The target is a thioredoxin family protein from Alkalibacillus.

Target sequence: MSQTETLQSIEEVRAFVAENDHALLFISSQGCSVCSALWPRIQDELETYDNIALGYVDVDEVKEVSGEYLVFTAPITLVFQNQKEVMREDRFIRIEAFSEKMDLMLT

Starting minibinder sequence: NYYFRLAHRIMVRLLREDPEVSKLYKETLKLAQEVGKYDEFFEMLREIMAEVTEEAEEKGLTEEEIEEVMRRKLLIALREMKKKLLKKKNQ

Modelled complex:
Amino acid sequence: MSQTETLQSIEEVRAFVAENDHALLFISSQGCSVCSALWPRIQDELETYDNIALGYVDVDEVKEVSGEYLVFTAPITLVFQNQKEVMREDRFIRIEAFSEKMDLMLT
Amino acid sequence: NYYFRLAHRIMVRLLREDPEVSKLYKETLKLAQEVGKYDEFFEMLREIMAEVTEEAEEKGLTEEEIEEVMRRKLLIALREMKKKLLKKKNQ
Repeated sequence: MSQTETLQSIEEVRAFVAENDHALLFISSQGCSVCSALWPRIQDELETYDNIALGYVDVDEVKEVSGEYLVFTAPITLVFQNQKEVMREDRFIRIEAFSEKMDLMLT
Repeated sequence: NYYFRLAHRIMVRLLREDPEVSKLYKETLKLAQEVGKYDEFFEMLREIMAEVTEEAEEKGLTEEEIEEVMRRKLLIALREMKKKLLKKKNQ
């Protein structure tokens, strides 16, 4: 079962990416209804994997993620493999295609 | 939206990989943080992405044309912002 964590500082975000061989950052903003709808779907799609960590970040609380990860819109889903960004999905994410890519990466 | 996704991907690539754009980005970001203008800096970048997306959609721009427009807008805006921020820092 994947682990989910809420990250509240840029230091926590950096540590999260550094400490996990596969890491997903979901970057949300305050008042974003698309974000509220999308985050549970991403968690559901990845629930069965035990080799990926899922991190939630509110960009309005951790503003540094904008500069460090080049985040200009929300939601943004970032996937890291061995500390390298390998996937970046915006609000127009196609969940089925996303799930297929994640399955290939994680199995 | 096709044009939004394309403009977004191109902007990220330029900010990371284009030697001139990436250098200006890093220098200007550092200055914006030092003088407390982080929000204004990112608002400028979001405006550029919106402008390029709108122009690309309106004119049916190719990927190469989008990159050219984006690169020019980023260089101009980053240079202007850096100059403005340096003045603020020295006050």

Every structure and binding outcome here is a computed prediction, with nothing measured in the laboratory.

## Mutant 1

In the starting binder, the first working design, L15 in helix 1 rests against target L70 and F72. What does the replacement L15V do?

The mutant ranks lower. Valine keeps target L70 but loses F72, probably for lack of reach, although binder H8 and M11 now meet that ring.

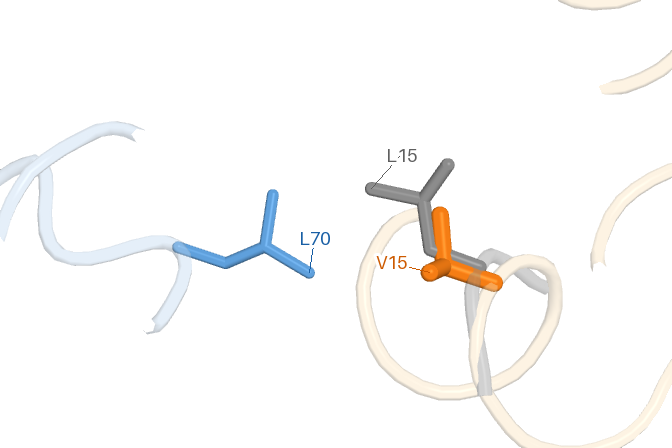
L15V near target L70, with the old binder laid onto the new pose (old side chain gray, new orange, target blue). Throughout, dashed lines are the polar contacts of just the one model drawn; the text counts only contacts that most of the models share.

## Mutant 2

How does L15T fare in the same spot beside target L70 and F72?

It is a far poorer predicted binder. Threonine also keeps only target L70, and its hydroxyl may suit this nonpolar patch less than valine's methyl does.

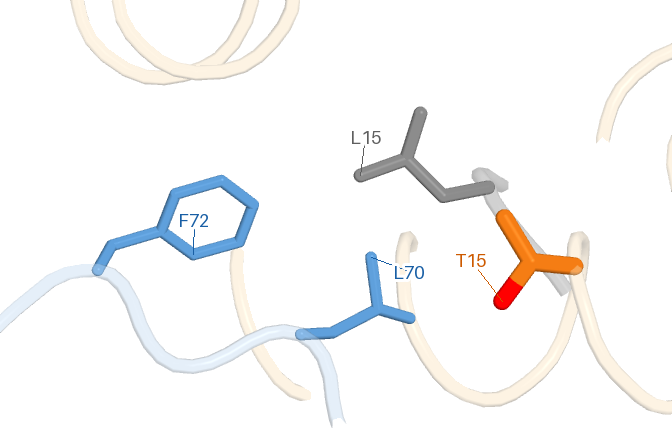
L15T with target L70 and F72.

## Mutant 3

Binder R5 in helix 1 pairs with target E89 and touches F92, L15 covers target L70 and F72, and Y38 in helix 3 hydrogen-bonds to the target backbone at K63, E64 and G67. What follows from R5K, L15H and Y38A?

The modelled interface deteriorates sharply. Lysine pairs with target E89 and D90, and histidine keeps leucine's partners, but alanine makes no lasting contact. The lost tyrosine bonds may matter, though no replacement is isolated.

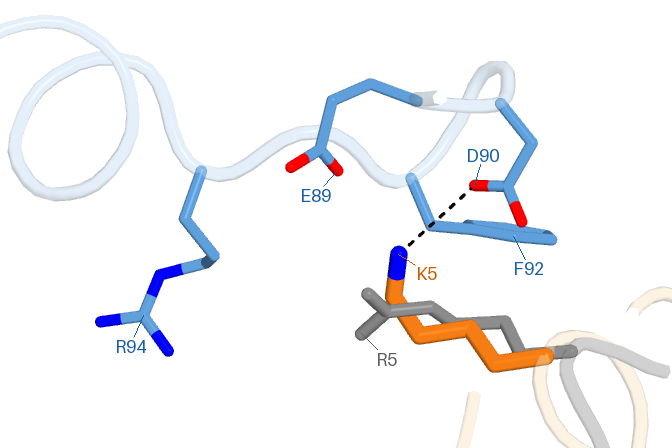
R5K with target E89, D90, F92 and R94.

## Mutant 4

Binder H8 in helix 1 grazes target F72, T73, I76, R88 and D90, L15 meets target L70 and F72, and D39 in helix 3 pairs with target K63. How do H8Q, L15M and D39E fare?

Together they are expected to hurt greatly. Glutamate keeps the salt bridge and glutamine remains peripheral, while methionine misses target F72, a possible contributor.

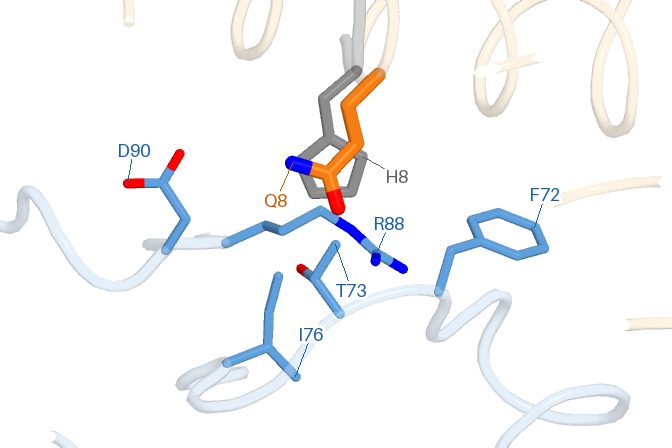
H8Q with target F72, T73, I76, R88 and D90.

## Mutant 5

Along helix 1, binder R5 meets target E89 and F92, V12 touches target R88, and R16 meets target L70 and E85. What happens with R5H, V12A and R16N?

The mutant ranks far lower and cannot be placed reliably on the target. Removing both salt-bridging arginines could be responsible, but the new contacts are unknown.

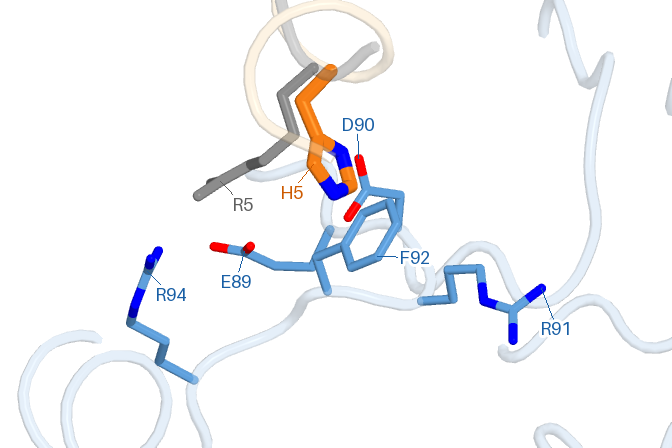
R5H laid onto the earlier pose, near target E89, D90, F92 and R94.

## Mutant 6

Binder R16 lies against target L70 and pairs with E85, close to the target's like-charged R88. What does R16Y do alone?

It makes a much poorer predicted binder, with no trustworthy placement. A rigid, neutral ring probably substitutes badly for a flexible, charged chain.

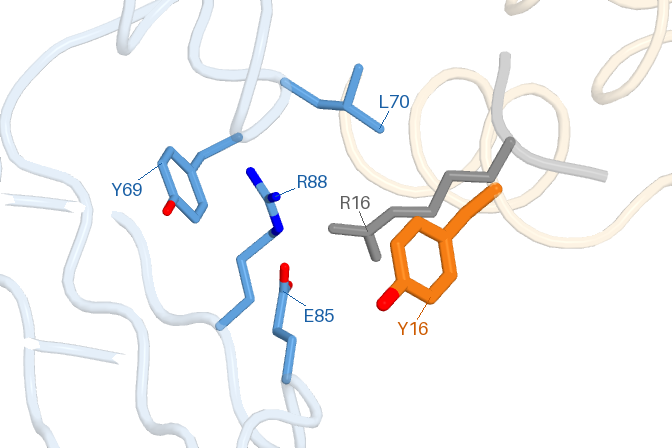
R16Y with target Y69, L70, E85 and R88.

## Mutant 7

Binder F4 in helix 1 sits against target T73, D90 and F92, H8 skims the surface nearby, and R46 in helix 3 touches target F72. What comes of F4R, H8F and R46K?

The modelled interface deteriorates severely. The binder's position becomes uncertain, so contacts cannot say which replacement is responsible.

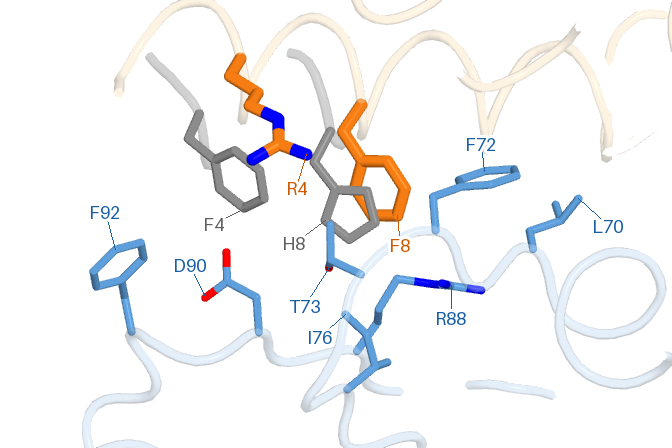
H8F and F4R with target F72, T73, D90 and F92.

## Mutant 8

Binder F42 in helix 3 covers target S66, G67 and F72. Is F42K expected to help or hurt?

It is expected to hurt. Lysine retains only target S66, and binder R46 also leaves target F72. This patch seems to prefer a nonpolar side chain.

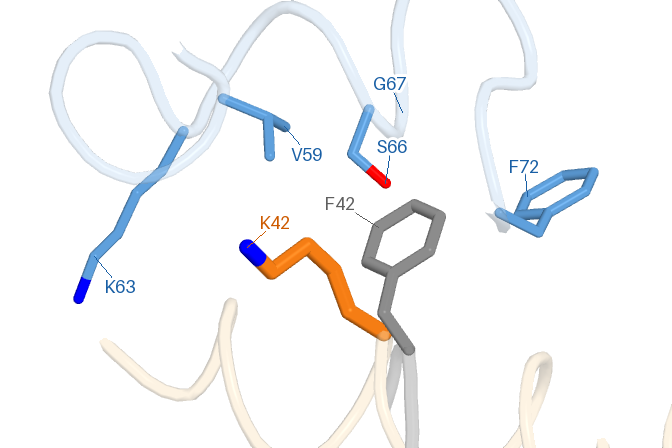
F42K with target K63, S66, G67 and F72.

## Mutant 9

Binder H8 brushes the surface around target T73, Y38 bonds to the target backbone at K63, E64 and G67, and E47 in helix 3 has no regular partner. Where do H8L, Y38V and E47G leave the design?

It ranks much lower. Leucine makes only glancing contact, and valine and glycine make none that persists. Losing the tyrosine may contribute, as may glycine's tendency to loosen helices.

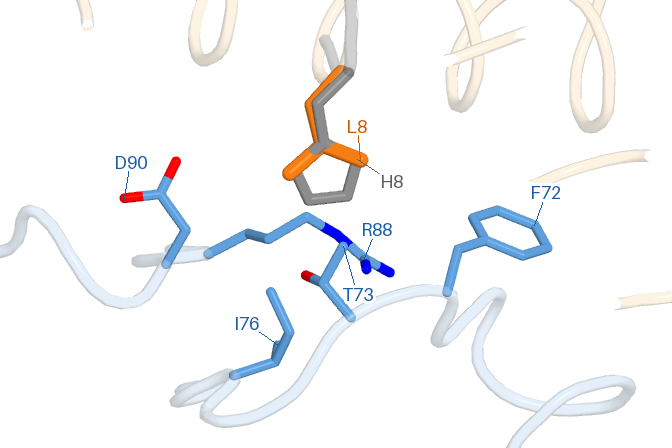
H8L with target F72, T73, I76, R88 and D90.

## Mutant 10

The ring of binder F4 meets target T73, D90 and F92. What is the effect of F4L?

A far poorer predicted binder results. Leucine holds none of those contacts, and binder R5 loses its salt bridge to target E89. The site apparently needs the ring's breadth.

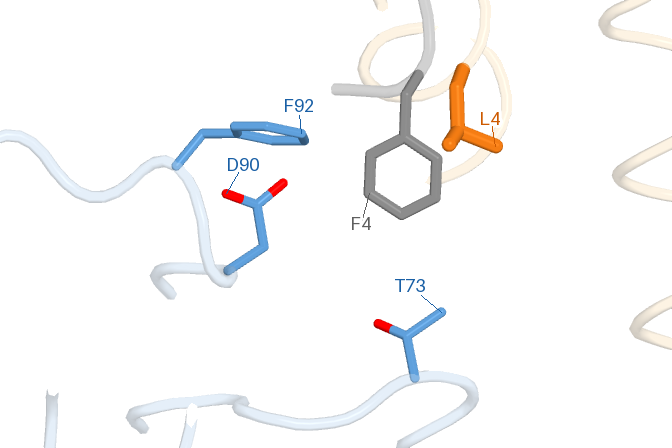
F4L with target T73, D90 and F92.

## Mutant 11

Binder R5 pairs with target E89 and touches F92, near the target's positive R94. How does R5S compare?

It ranks far higher and becomes the working design. Serine hydrogen-bonds to target D90, binder H8 bonds to target R88, and binder R9 takes over target E89 while bonding to the R88 backbone. The small, neutral residue may relieve repulsion and let its neighbours engage.

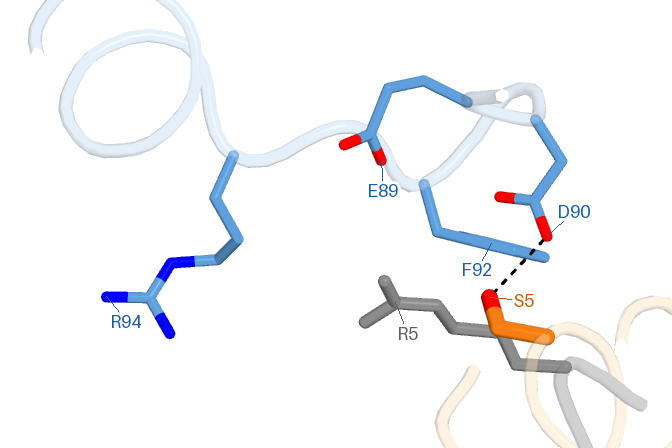
R5S with target E89, D90, F92 and R94.

## Mutant 12

Binder R9 in helix 1 now engages target E89 and the backbone of R88. What does R9M change?

The ranking is essentially unchanged, and R9 stays. Methionine lies against target R88, perhaps compensating for the lost polar bonds.

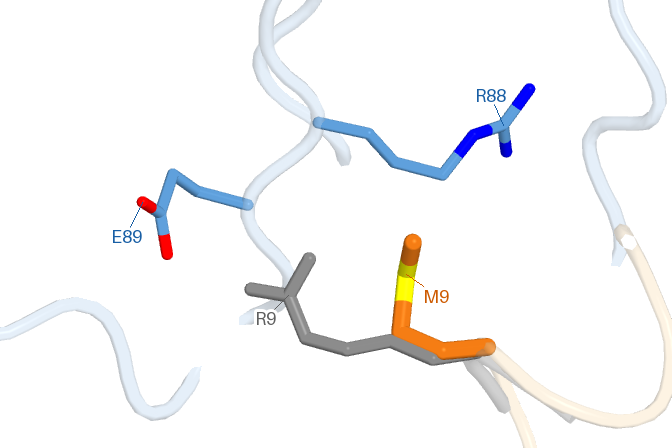
R9M with target R88 and E89.

## Mutant 13

Binder F4 touches target T73, D90 and F92, S5 bonds to target D90, and R9 engages target R88 and E89. What do F4L, S5Q and R9K do together?

They are expected to hurt badly, and no dependable arrangement emerges. F4L is a likely contributor, given its earlier effect alone.

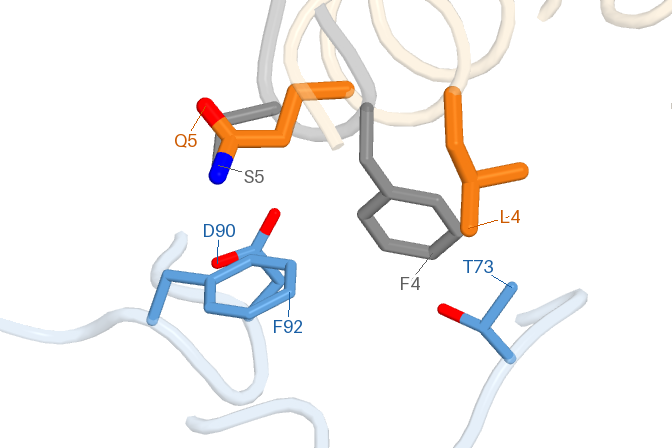
F4L and S5Q with target T73, D90 and F92.

## Mutant 14

Binder R16 meets target L70 and E85, F42 covers target S66, G67 and F72, and R46 also touches that ring. How do R16M, F42H and R46K fare?

This is a much poorer predicted binder, too uncertainly positioned to read contacts from. It may suffer from losing a salt bridge while making a nonpolar contact more polar.

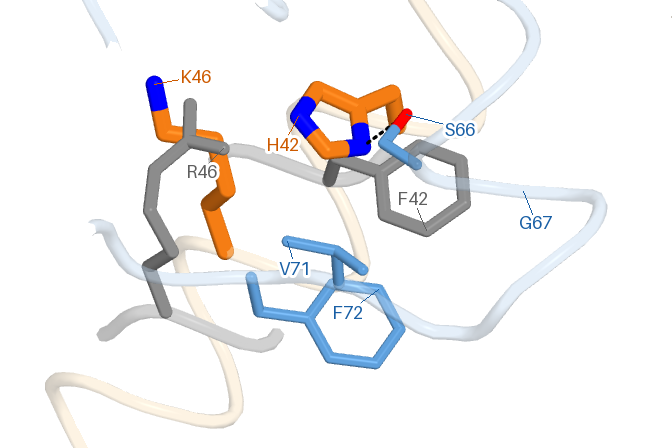
F42H and R46K with target S66, G67, V71 and F72.

## Mutant 15

What happens when R16L puts leucine where arginine touches target L70 and pairs with E85?

The modelled interface deteriorates. Leucine still meets target L70, but the salt bridge disappears, as does the bond from binder H8 to target R88. Nonpolar contact alone seems insufficient here.

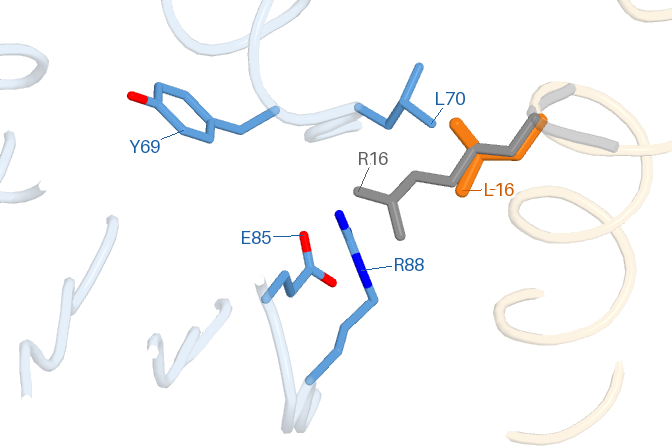
R16L with target Y69, L70, E85 and R88.

## Mutant 16

Binder Q33 in helix 2 has no lasting target contact, F42 covers target S66, G67 and F72, and L45 in helix 3 touches target F72. What results from Q33K, F42I and L45I?

The modelled interface improves, and all three enter the working design. Both isoleucines meet target F72, with I42 also keeping target S66, while lysine has no regular partner. Binder V12, Y25 and L29 gain contacts with target L70, F72 and G67, respectively. A closer overall fit is plausible, but no single replacement can take the credit.

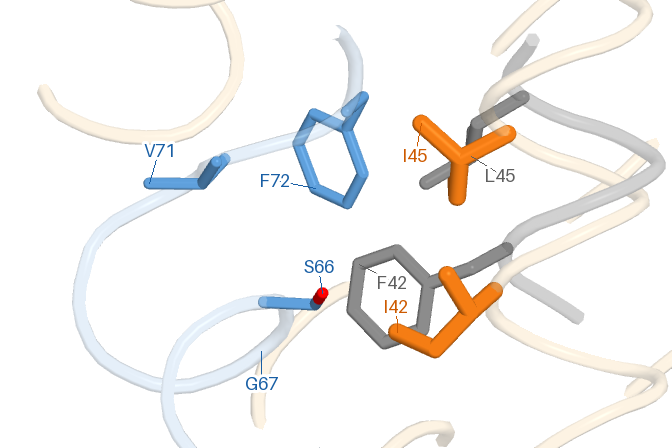
F42I and L45I with target S66, G67, V71 and F72.

## Mutant 17

Binder R16 still meets target L70 and E85. Where does R16K rank?

It is about level with the working design, which keeps arginine. Lysine preserves both contacts, suggesting that either flexible, positive side chain serves.

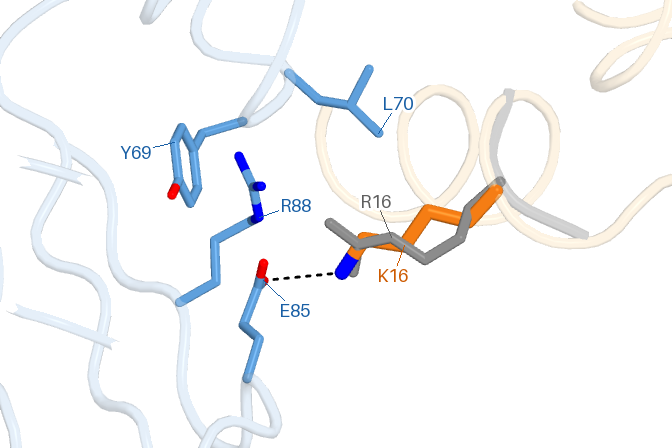
R16K with target Y69, L70, E85 and R88.

## Mutant 18

Binder S22 in helix 2 lacks a regular partner, Y38 bonds to the target backbone at K63 and G67, and I45 touches target F72. What do S22R, Y38H and I45L bring?

The mutant is a comparable predicted binder and is not carried forward. Arginine finds no partner, histidine only grazes the target, and leucine keeps target F72. New contacts from binder M49 to target F72 and T73 may offset the lost bonds.

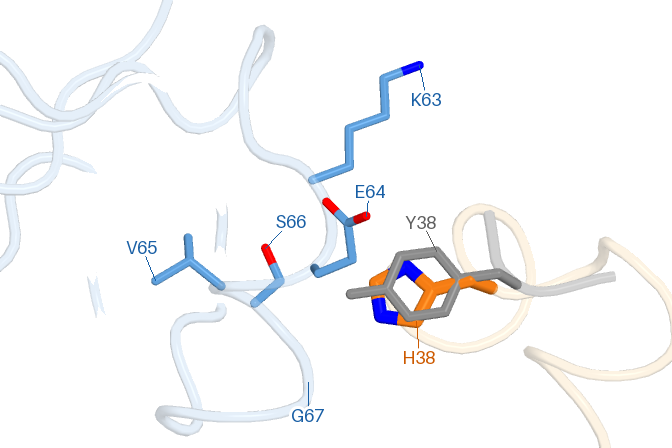
Y38H with target K63, E64, S66 and G67.

## Mutant 19

Binder S5 hydrogen-bonds to target D90. What does S5D do?

It ranks lower. Aspartate pairs with target R91 and touches F92, but sits near the target's negative D90, and binder F4 loses target D90 and F92. Repulsion may shift this end of the helix.

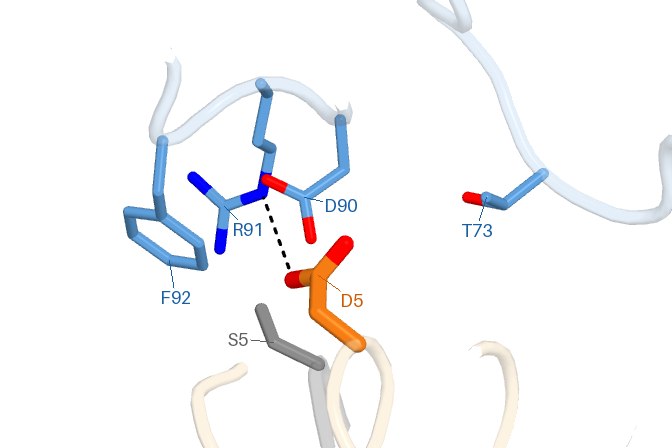
S5D near target T73, D90, R91 and F92, with the old binder laid onto the new pose.

## What the target wants

The best design is mutant 16, carrying R5S, Q33K, F42I and L45I. It ranks far higher than the start, and its interface is confidently predicted.

Final sequence: NYYFSLAHRIMVRLLREDPEVSKLYKETLKLAKEVGKYDEFIEMIREIMAEVTEEAEEKGLTEEEIEEVMRRKLLIALREMKKKLLKKKNQ

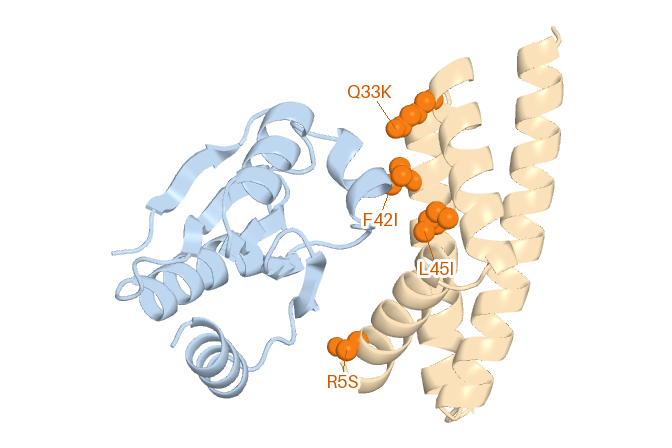
The final complex, with the target pale blue, the binder pale orange and side chains that differ from the start as orange spheres.

The predictions favor nonpolar cover over target L70 and F72, supplied by binder M11, V12, L15, Y25, I42 and I45. Leucine at 15 outranks valine and threonine, while position 42 accepts phenylalanine or isoleucine and does poorly with lysine.

Near target D90 and F92, they favor phenylalanine at binder position 4 and a small, neutral hydrogen-bonding residue at 5, where serine outranks both arginine and aspartate. Binder position 16 does best with arginine or lysine facing target E85, whereas the charge at binder position 9 appears dispensable. Binder Y38 reaches the target backbone at K63 and G67, though histidine is tolerated in one combination.

The predictions argue against shrinking binder F4 or L15, placing a charge at 5 or 42, or removing the charge at 16. Small residues at 38 are also suspect, although they appear only alongside other replacements.